Client: The target is a eukaryotic acylphosphatase, with this sequence: METGGGDCVSRGAGQDLVAVVFEVHGRVQGVFFRVHTQEHAQHLGLTGWVQNMPGGTVKGEAEGPSAQVEKMLHWLRHVGSPQSRIDQLDILEKKSIAQRNYSSFEIIRKKRA

The starting design is a 78-residue minibinder: SREYREAVELLRAVYEANKHRFSRRQRRVFEELIRKLERGPLSRREKERYYRILERDEKEDPLVEDLRMLVERAFRLQ

Folding the sequences together gives this model.
């Protein structure tokens, strides 16, 4: 049974958790895309990470109830940060998970070539 | 040039949409820089000064990275 986003419906079983690894192409760096992604993911109760990639894309992973992950993917594909331009969203991996691997949704900041 | 003006307009728009995320001190510096860029090209000395400020601030506030990327683009287009 799928639960709607934001609806407080009691369930007798655990939630259907999924994890997706995604990559967003377009004008997505230098426009606060990562911080807006983090805020939106946190609002949806998702965990994972997001990171600027050397080639100009933004990559990340989102974990949580399937319905909330789908809302996140919709936001990544159609909304983004105010000044972003989203040219393409790649779903690199999508799978069911038994439990989350991350405790929060974090921006990853590492110096890389 | 048109690319330069567009880059500065983007920088201003991104700053205005996100300025609540910065301290008062940071906002004063960023607004000063953006106003100067809106008037025209900066001298090499001024670019070096702002580069040092942005690099310093980014170490303490990673959100500065996004503004620095836009500022760097504007500097390249001058």
């Amino acid at each position: 049974m799928e639960t709607g986003g934001g609806d407080c419906v009691s369930r007798g079983a655990g939630q259907d958790l999924v994890a997706v690894v995604f990559e967003v192409h377009g004008r997505v760096q230098g426009v606060f895309f990562r911080v807006h992604t983090q805020e939106h993911a946190q609002h949806l109760g998702l965990t994972g990470w997001v990171q600027n990639m050397p080639g100009g894309t933004v990559k990340g992973e989102a974990e949580g109830p399937s319905a909330q992950v789908e809302k996140m993917l919709h936001w990544l594909r159609h909304v983004g940060s105010p000044q972003s331009r989203i040219d393409q969203l790649d779903i690199l991996e999508k799978k069911s998970i038994a439990q989350r691997n991350y405790s929060s949704f974090e921006i990853i900041r590492k110096k890389r070539a | 040039s048109r690319e330069y003006r567009e880059a500065v307009e983007l920088l201003r728009a991104v700053y205005e949409a996100n300025k609540h995320r910065f301290s008062r001190r940071q906002r004063r510096v960023f607004e000063e820089l953006i106003r100067k860029l809106e008037r025209g090209p900066l001298s090499r000395r001024e670019k070096e000064r702002y580069y040092r400020i942005l690099e310093r601030d980014e170490k303490e506030d990673p959100l500065v990275e996004d503004l620095r990327m836009l500022v760097e683009r504007a500097f390249r287009l001058q």

Where do they meet?

Consultant: The site centres on the target's Q29, G30, V31 and F32 loop and the helix that follows, which carries R34, V35, H36 and E39. Around it lie the target's R27, N52, Q83, I107 and R109. The binder approaches with helix 1, the loop after it and helix 4. Every structure and effect on binding here is a computed prediction, presumably a sensible estimate, but never a measurement.

Client: With the starting design as the running best, what does L67→M do? The binder's L67, in helix 4, rests against the target's F32.

Consultant: The predicted effect is strongly negative. Methionine still meets F32, but the binder's neighbouring D66 loses its hydrogen bonds to the backbone of the target's G30 and V31. Leucine's shape may help hold that loop in register in a way the more flexible methionine cannot.

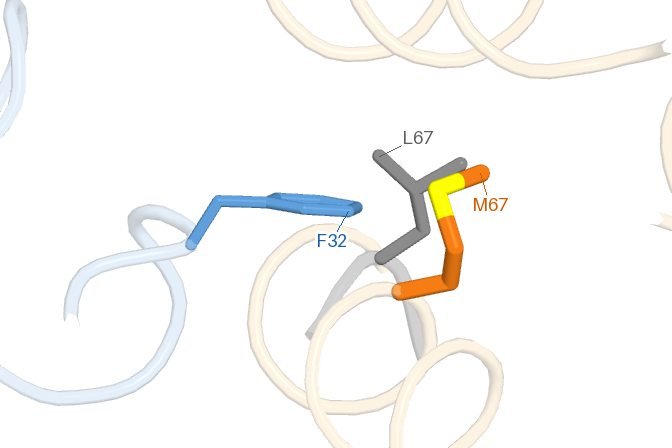
L67→M beside the target's F32, with the old side chain gray, the new one orange and target residues blue. The close-ups each come from a single predicted structure, whose polar contacts are dashed; a bond that most other predictions lack is treated as absent in the text.

Client: The binder's E65, also in helix 4, forms a salt bridge with the target's R34. What about E65→K?

Consultant: This mutant is a far poorer predicted binder, and it has no reliable placement on the target. Lysine puts a positive charge beside an arginine, so attraction probably turns into repulsion.

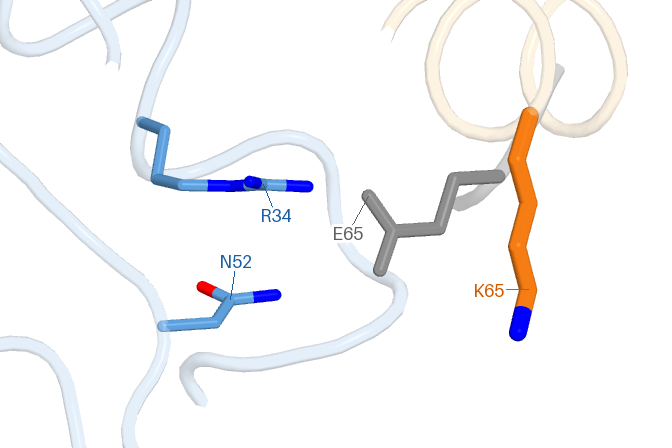
E65→K with the target's R34 and N52.

Client: In helix 1, the binder's R21 lies against the target's F32 and V35 and pairs with its E39. How does R21→I fare?

Consultant: The modelled interaction gets much weaker. Isoleucine keeps the contacts with F32 and V35 but cannot make the salt bridge. The binder's N18 gains a hydrogen bond to the target's H36, while its L10 leaves the target's R27 and its L63 leaves F32. Arginine seems to suit this spot because it offers both a greasy stem and a charged tip.

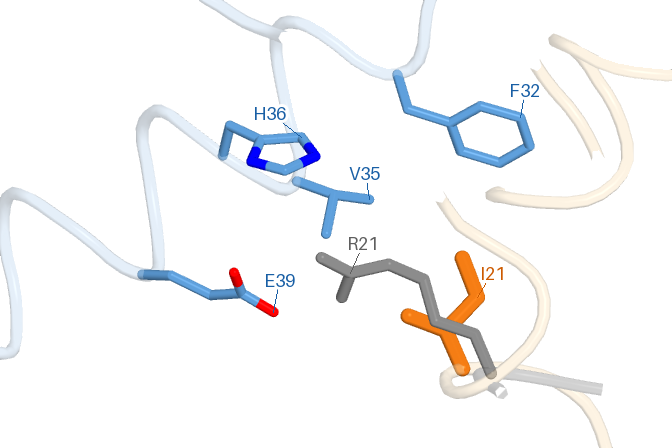
R21→I among the target's F32, V35, H36 and E39.

Client: The binder's D66 sits against the target's G30 and F32, hydrogen bonds to the backbone of G30, V31 and F32, and forms a salt bridge with R34. What happens with D66→L?

Consultant: The effect is predicted to be heavily negative, leaving the binding geometry uncertain. Leucine is close to aspartate in shape but has neither charge nor hydrogen bond acceptors. It would presumably cover the loop's backbone NH groups without satisfying them.

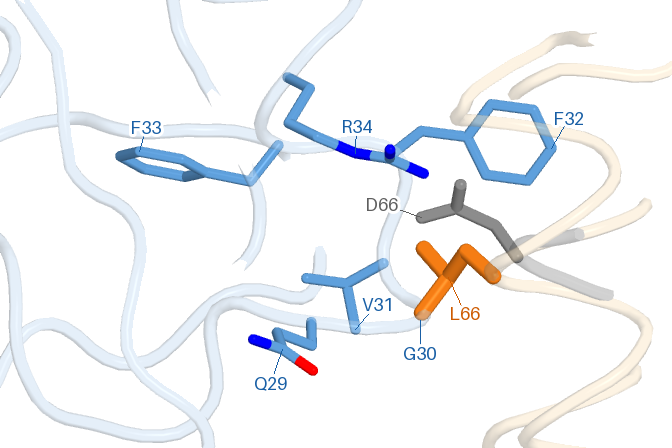
D66→L overlaid on the running best's pose, with the target's Q29 through R34.

Client: Back at the binder's L67, which touches the target's F32, what about L67→F?

Consultant: That makes a much poorer predicted binder, with no trustworthy pose to inspect. Aromatic rings often pair well, but this one may be too bulky for the space. Since methionine also does badly, the position appears to depend on shape as well as hydrophobicity.

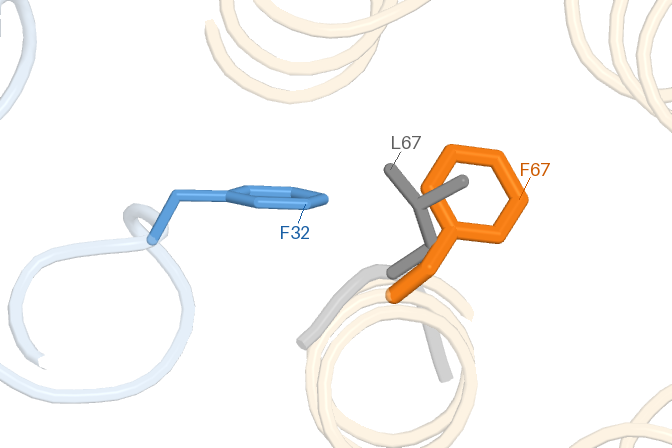
L67→F overlaid on the running best's pose, next to the target's F32.

Client: The binder's N18 touches the same F32 from helix 1. What does N18→F give?

Consultant: A far weaker modelled interaction, again without a dependable arrangement of the two chains. My inference is that a large ring crowds the binder residues already gathered around F32.

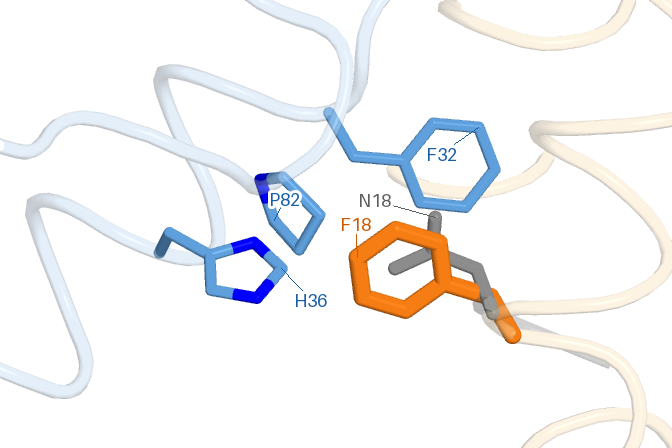
N18→F near the target's F32, H36 and P82.

Client: And D66→R, replacing the binder's aspartate that engages the target's loop backbone and R34?

Consultant: The predicted effect is severely negative, and how the mutant would dock is unclear. Arginine is long, positive and a hydrogen bond donor, so it is likely mismatched both to the backbone NH groups and to R34.

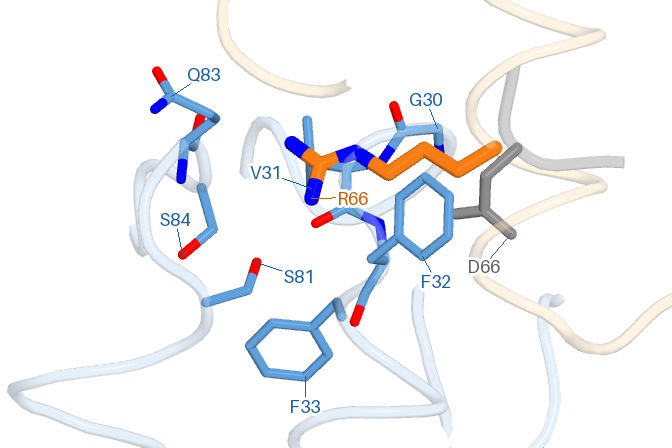
D66→R overlaid on the running best's pose, with the target's G30 through F33, S81, Q83 and S84.

Client: The binder's V14, in helix 1, nestles against the target's V31, F32 and Q83. How about V14→I?

Consultant: The mutant is a poorer predicted binder. Isoleucine touches the same residues, but the binder's L10 comes away from the target's R27, and its R21 and L67 come away from F32. The extra carbon may act as a wedge in an already snug space.

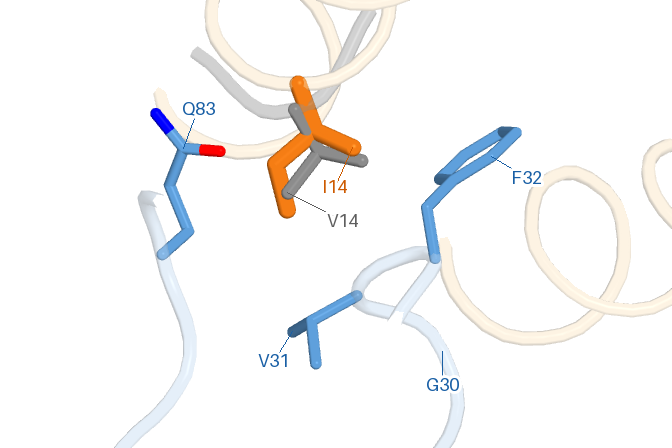
V14→I with the target's G30, V31, F32 and Q83.

Client: What if the binder's E65, the partner of the target's R34, undergoes E65→L?

Consultant: The modelled interaction gets weaker. The salt bridge is gone, and leucine only grazes the target's R34 and N52. The setback is smaller than with lysine, which fits the idea that removing an attraction costs less than replacing it with repulsion.

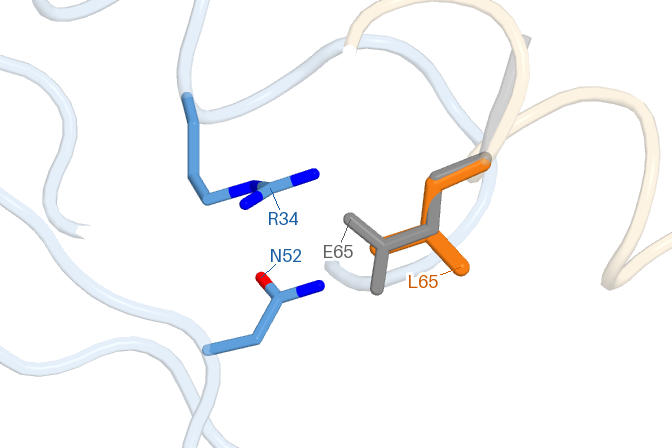
E65→L beside the target's R34 and N52.

Client: What about N18→Y, where the binder's asparagine meets the target's F32?

Consultant: Here the predicted effect is large and negative. Tyrosine touches F32 and also reaches the target's H36, forming a hydrogen bond with it. However, the binder's R21 loses contact with F32 and V35, and its F22 loses F32. As with phenylalanine, the ring probably takes up too much room, and the new bond does not appear to repay the displaced packing.

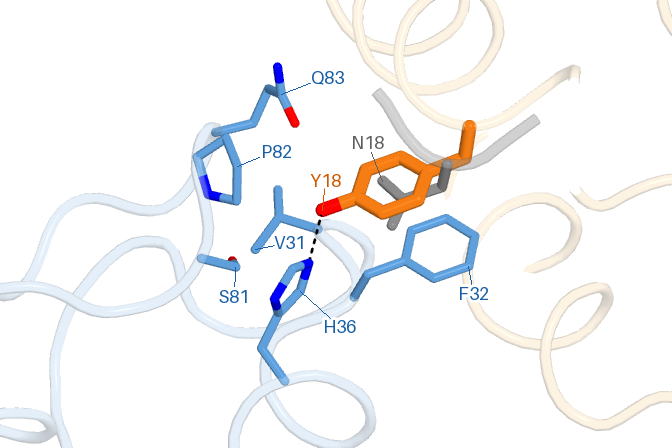
N18→Y among the target's V31, F32, H36, S81, P82 and Q83.

Client: The binder's P62, near the start of helix 4, leans on the target's R109. What does P62→L do?

Consultant: It yields a better predicted binder and becomes the running best. Leucine keeps the contact with R109 and extends to the target's I107. A longer nonpolar side chain plausibly covers hydrophobic surface that proline cannot reach, although removing proline could also alter the helix locally.

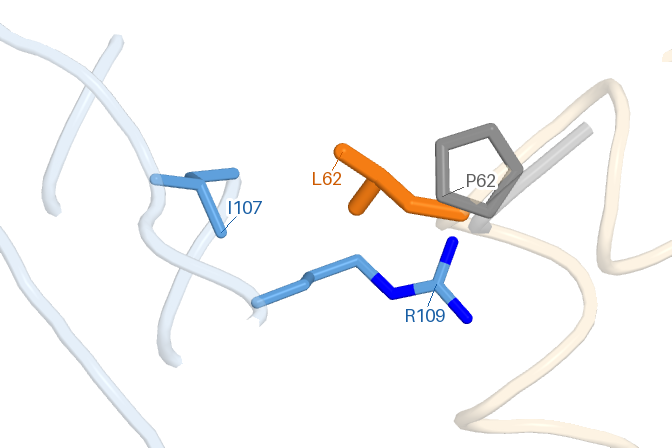
P62→L with the target's I107 and R109.

Client: With L62 in place, what about V14→T, at the binder's contact with the target's V31, F32 and Q83?

Consultant: The predicted effect is roughly neutral, so the running best keeps valine. Threonine makes the same contacts, though a salt bridge that the running best has between the binder's E65 and the target's R109 disappears. Threonine is nearly valine's size and shape, suggesting that this spot tolerates some polarity if the fit is preserved.

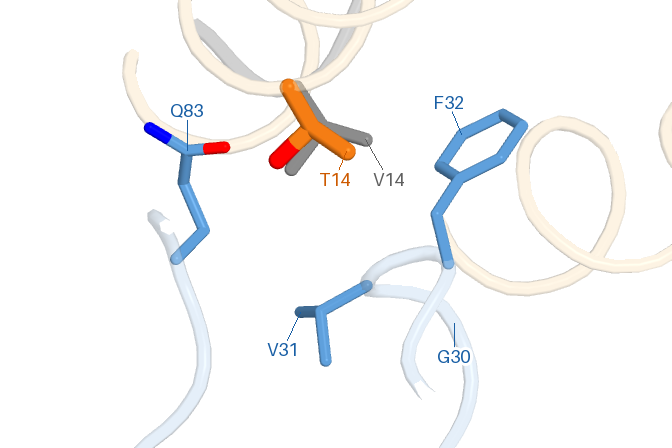
V14→T against the target's G30, V31, F32 and Q83.

Client: And V14→Q, replacing that valine amid the same target residues?

Consultant: Compared with the running best, the modelled interaction is weaker. Glutamine still touches V31, F32 and Q83, but the binder's L10 loses the target's R27 and Q83, and its R21 loses F32. Isoleucine and glutamine differ in polarity, yet both are larger than valine and both disturb neighbouring contacts, so size is the likely problem.

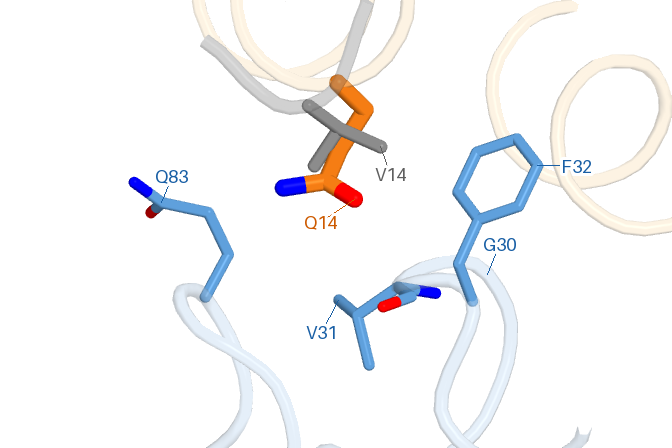
V14→Q alongside the target's G30, V31, F32 and Q83.

Client: How does D66→A fare, given the binder aspartate's links to the target's loop backbone and R34?

Consultant: It is a far poorer predicted binder. Alanine remains against G30 and F32, but the hydrogen bonds and salt bridge vanish. Because alanine is small, crowding is an unlikely explanation. Together with leucine and arginine, it points to the carboxylate itself as what this site needs.

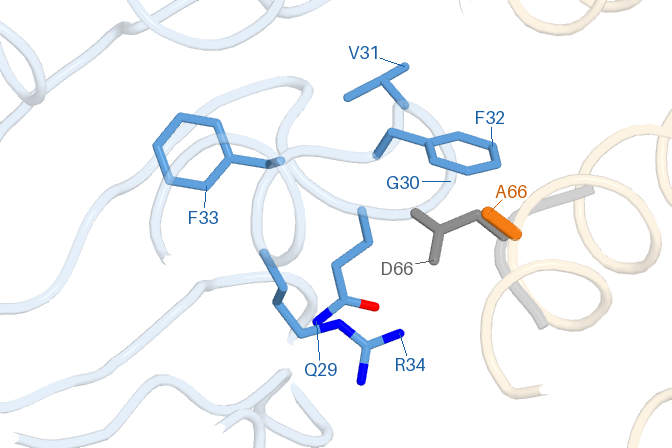
D66→A with the target's Q29 through R34.

Client: In the running best, the binder's A13 in helix 1 only brushes the target's Q83. What about A13→F?

Consultant: The modelled interaction weakens sharply. Phenylalanine also makes only a glancing contact with Q83, and the binder's L10 loses its hold on that residue. The ring seems to add bulk without finding a partner, but these small contact changes do not explain so large a drop.

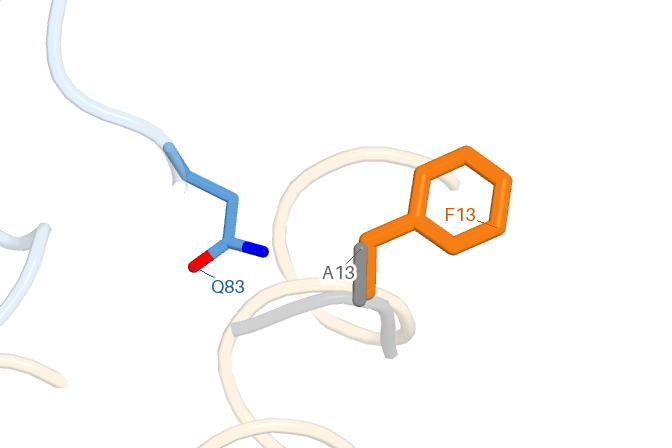
A13→F near the target's Q83.

Client: The binder's D57, in helix 3, has no consistent contact with the target. What does D57→L do?

Consultant: The predicted effect is positive, and this mutant, which also carries L62, is now the running best. Leucine makes no lasting contact with the target either, and a backbone hydrogen bond from the binder's E58 to the target's R109 is lost. The contacts therefore do not explain the gain. Leucine favors helices more than aspartate does, so it might steady helix 3, but that is conjecture.

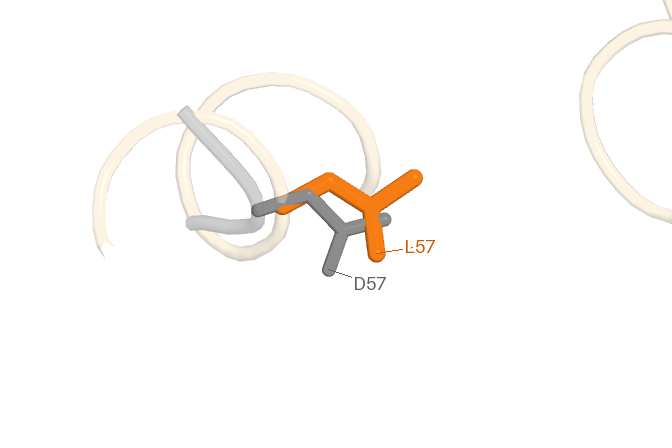
D57→L, with no target residue close enough to be drawn.

Client: The binder's R68, in helix 4, likewise has no regular partner on the target. What about R68→M?

Consultant: That swap gives a poorer predicted binder than the running best. Methionine does not settle against the target either, so the interface offers no clear reason. The arginine may support the binder's own structure.

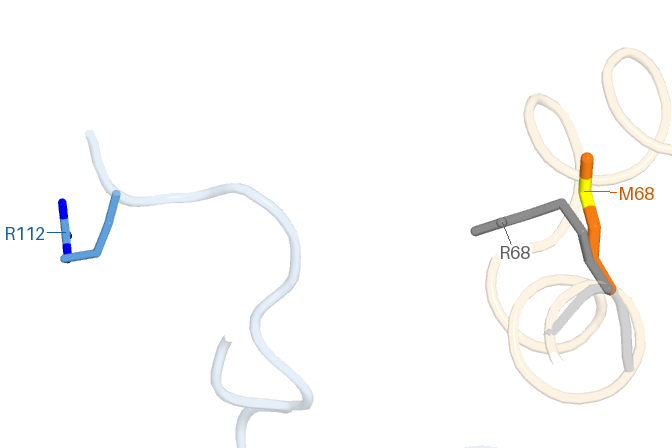
R68→M with the target's R112.

Client: In the running best, the binder's E65 forms salt bridges with the target's R34 and R109. What happens with E65→D?

Consultant: The modelled interaction gets weaker. Aspartate holds on to R34 but loses R109. It has the same charge and is one carbon shorter, so reach probably matters here as well as the charge that lysine and leucine lack.

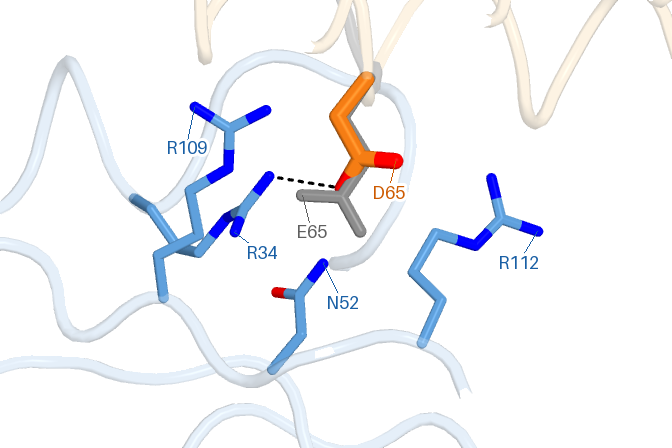
E65→D among the target's R34, N52, R109 and R112.

Client: Which design comes out best overall?

Consultant: The one carrying P62→L and D57→L. It is a far better predicted binder than the starting design, and its interface is modelled with confidence. Its sequence is: SREYREAVELLRAVYEANKHRFSRRQRRVFEELIRKLERGPLSRREKERYYRILERLEKEDLLVEDLRMLVERAFRLQ

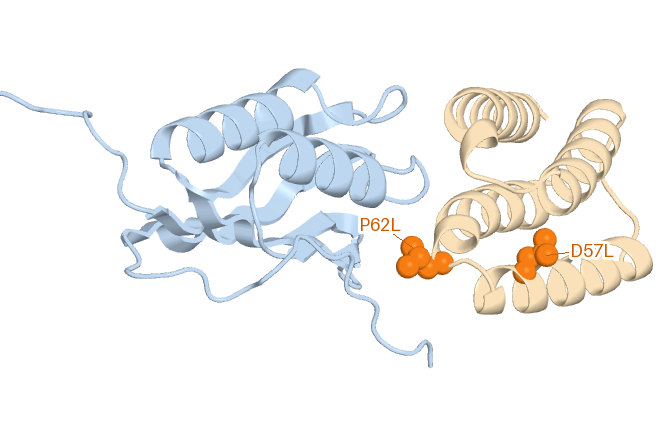
The whole final complex, with the target pale blue, the binder pale orange and the side chains that differ from the start as orange spheres.

Client: So what does this target want from a binder?

Consultant: The predictions favor an aspartate at binder position 66, hydrogen bonding to the backbone of the target's G30, V31 and F32 and pairing with R34. They also favor charged side chains with enough reach: the binder's E65 for the target's R34 and R109, and its R21 for E39.

Around the target's F32, they favor a close fit, with valine or the similarly sized threonine at binder position 14, asparagine at 18 and leucine at 67. The binder's F22 and L63 complete that cluster, while its L10, M69 and L70 add packing nearby, though no swap probes these. At the edge, leucine at 62 suits the target's I107 and R109. Away from direct contact, leucine at 57 and arginine at 68 are preferred for unclear reasons.

The predictions argue against aromatic rings at binder positions 13, 18 and 67, methionine at 67, and anything larger than valine at 14. They also disfavor shortening E65, or removing or reversing the charges that face the target's R34 and E39.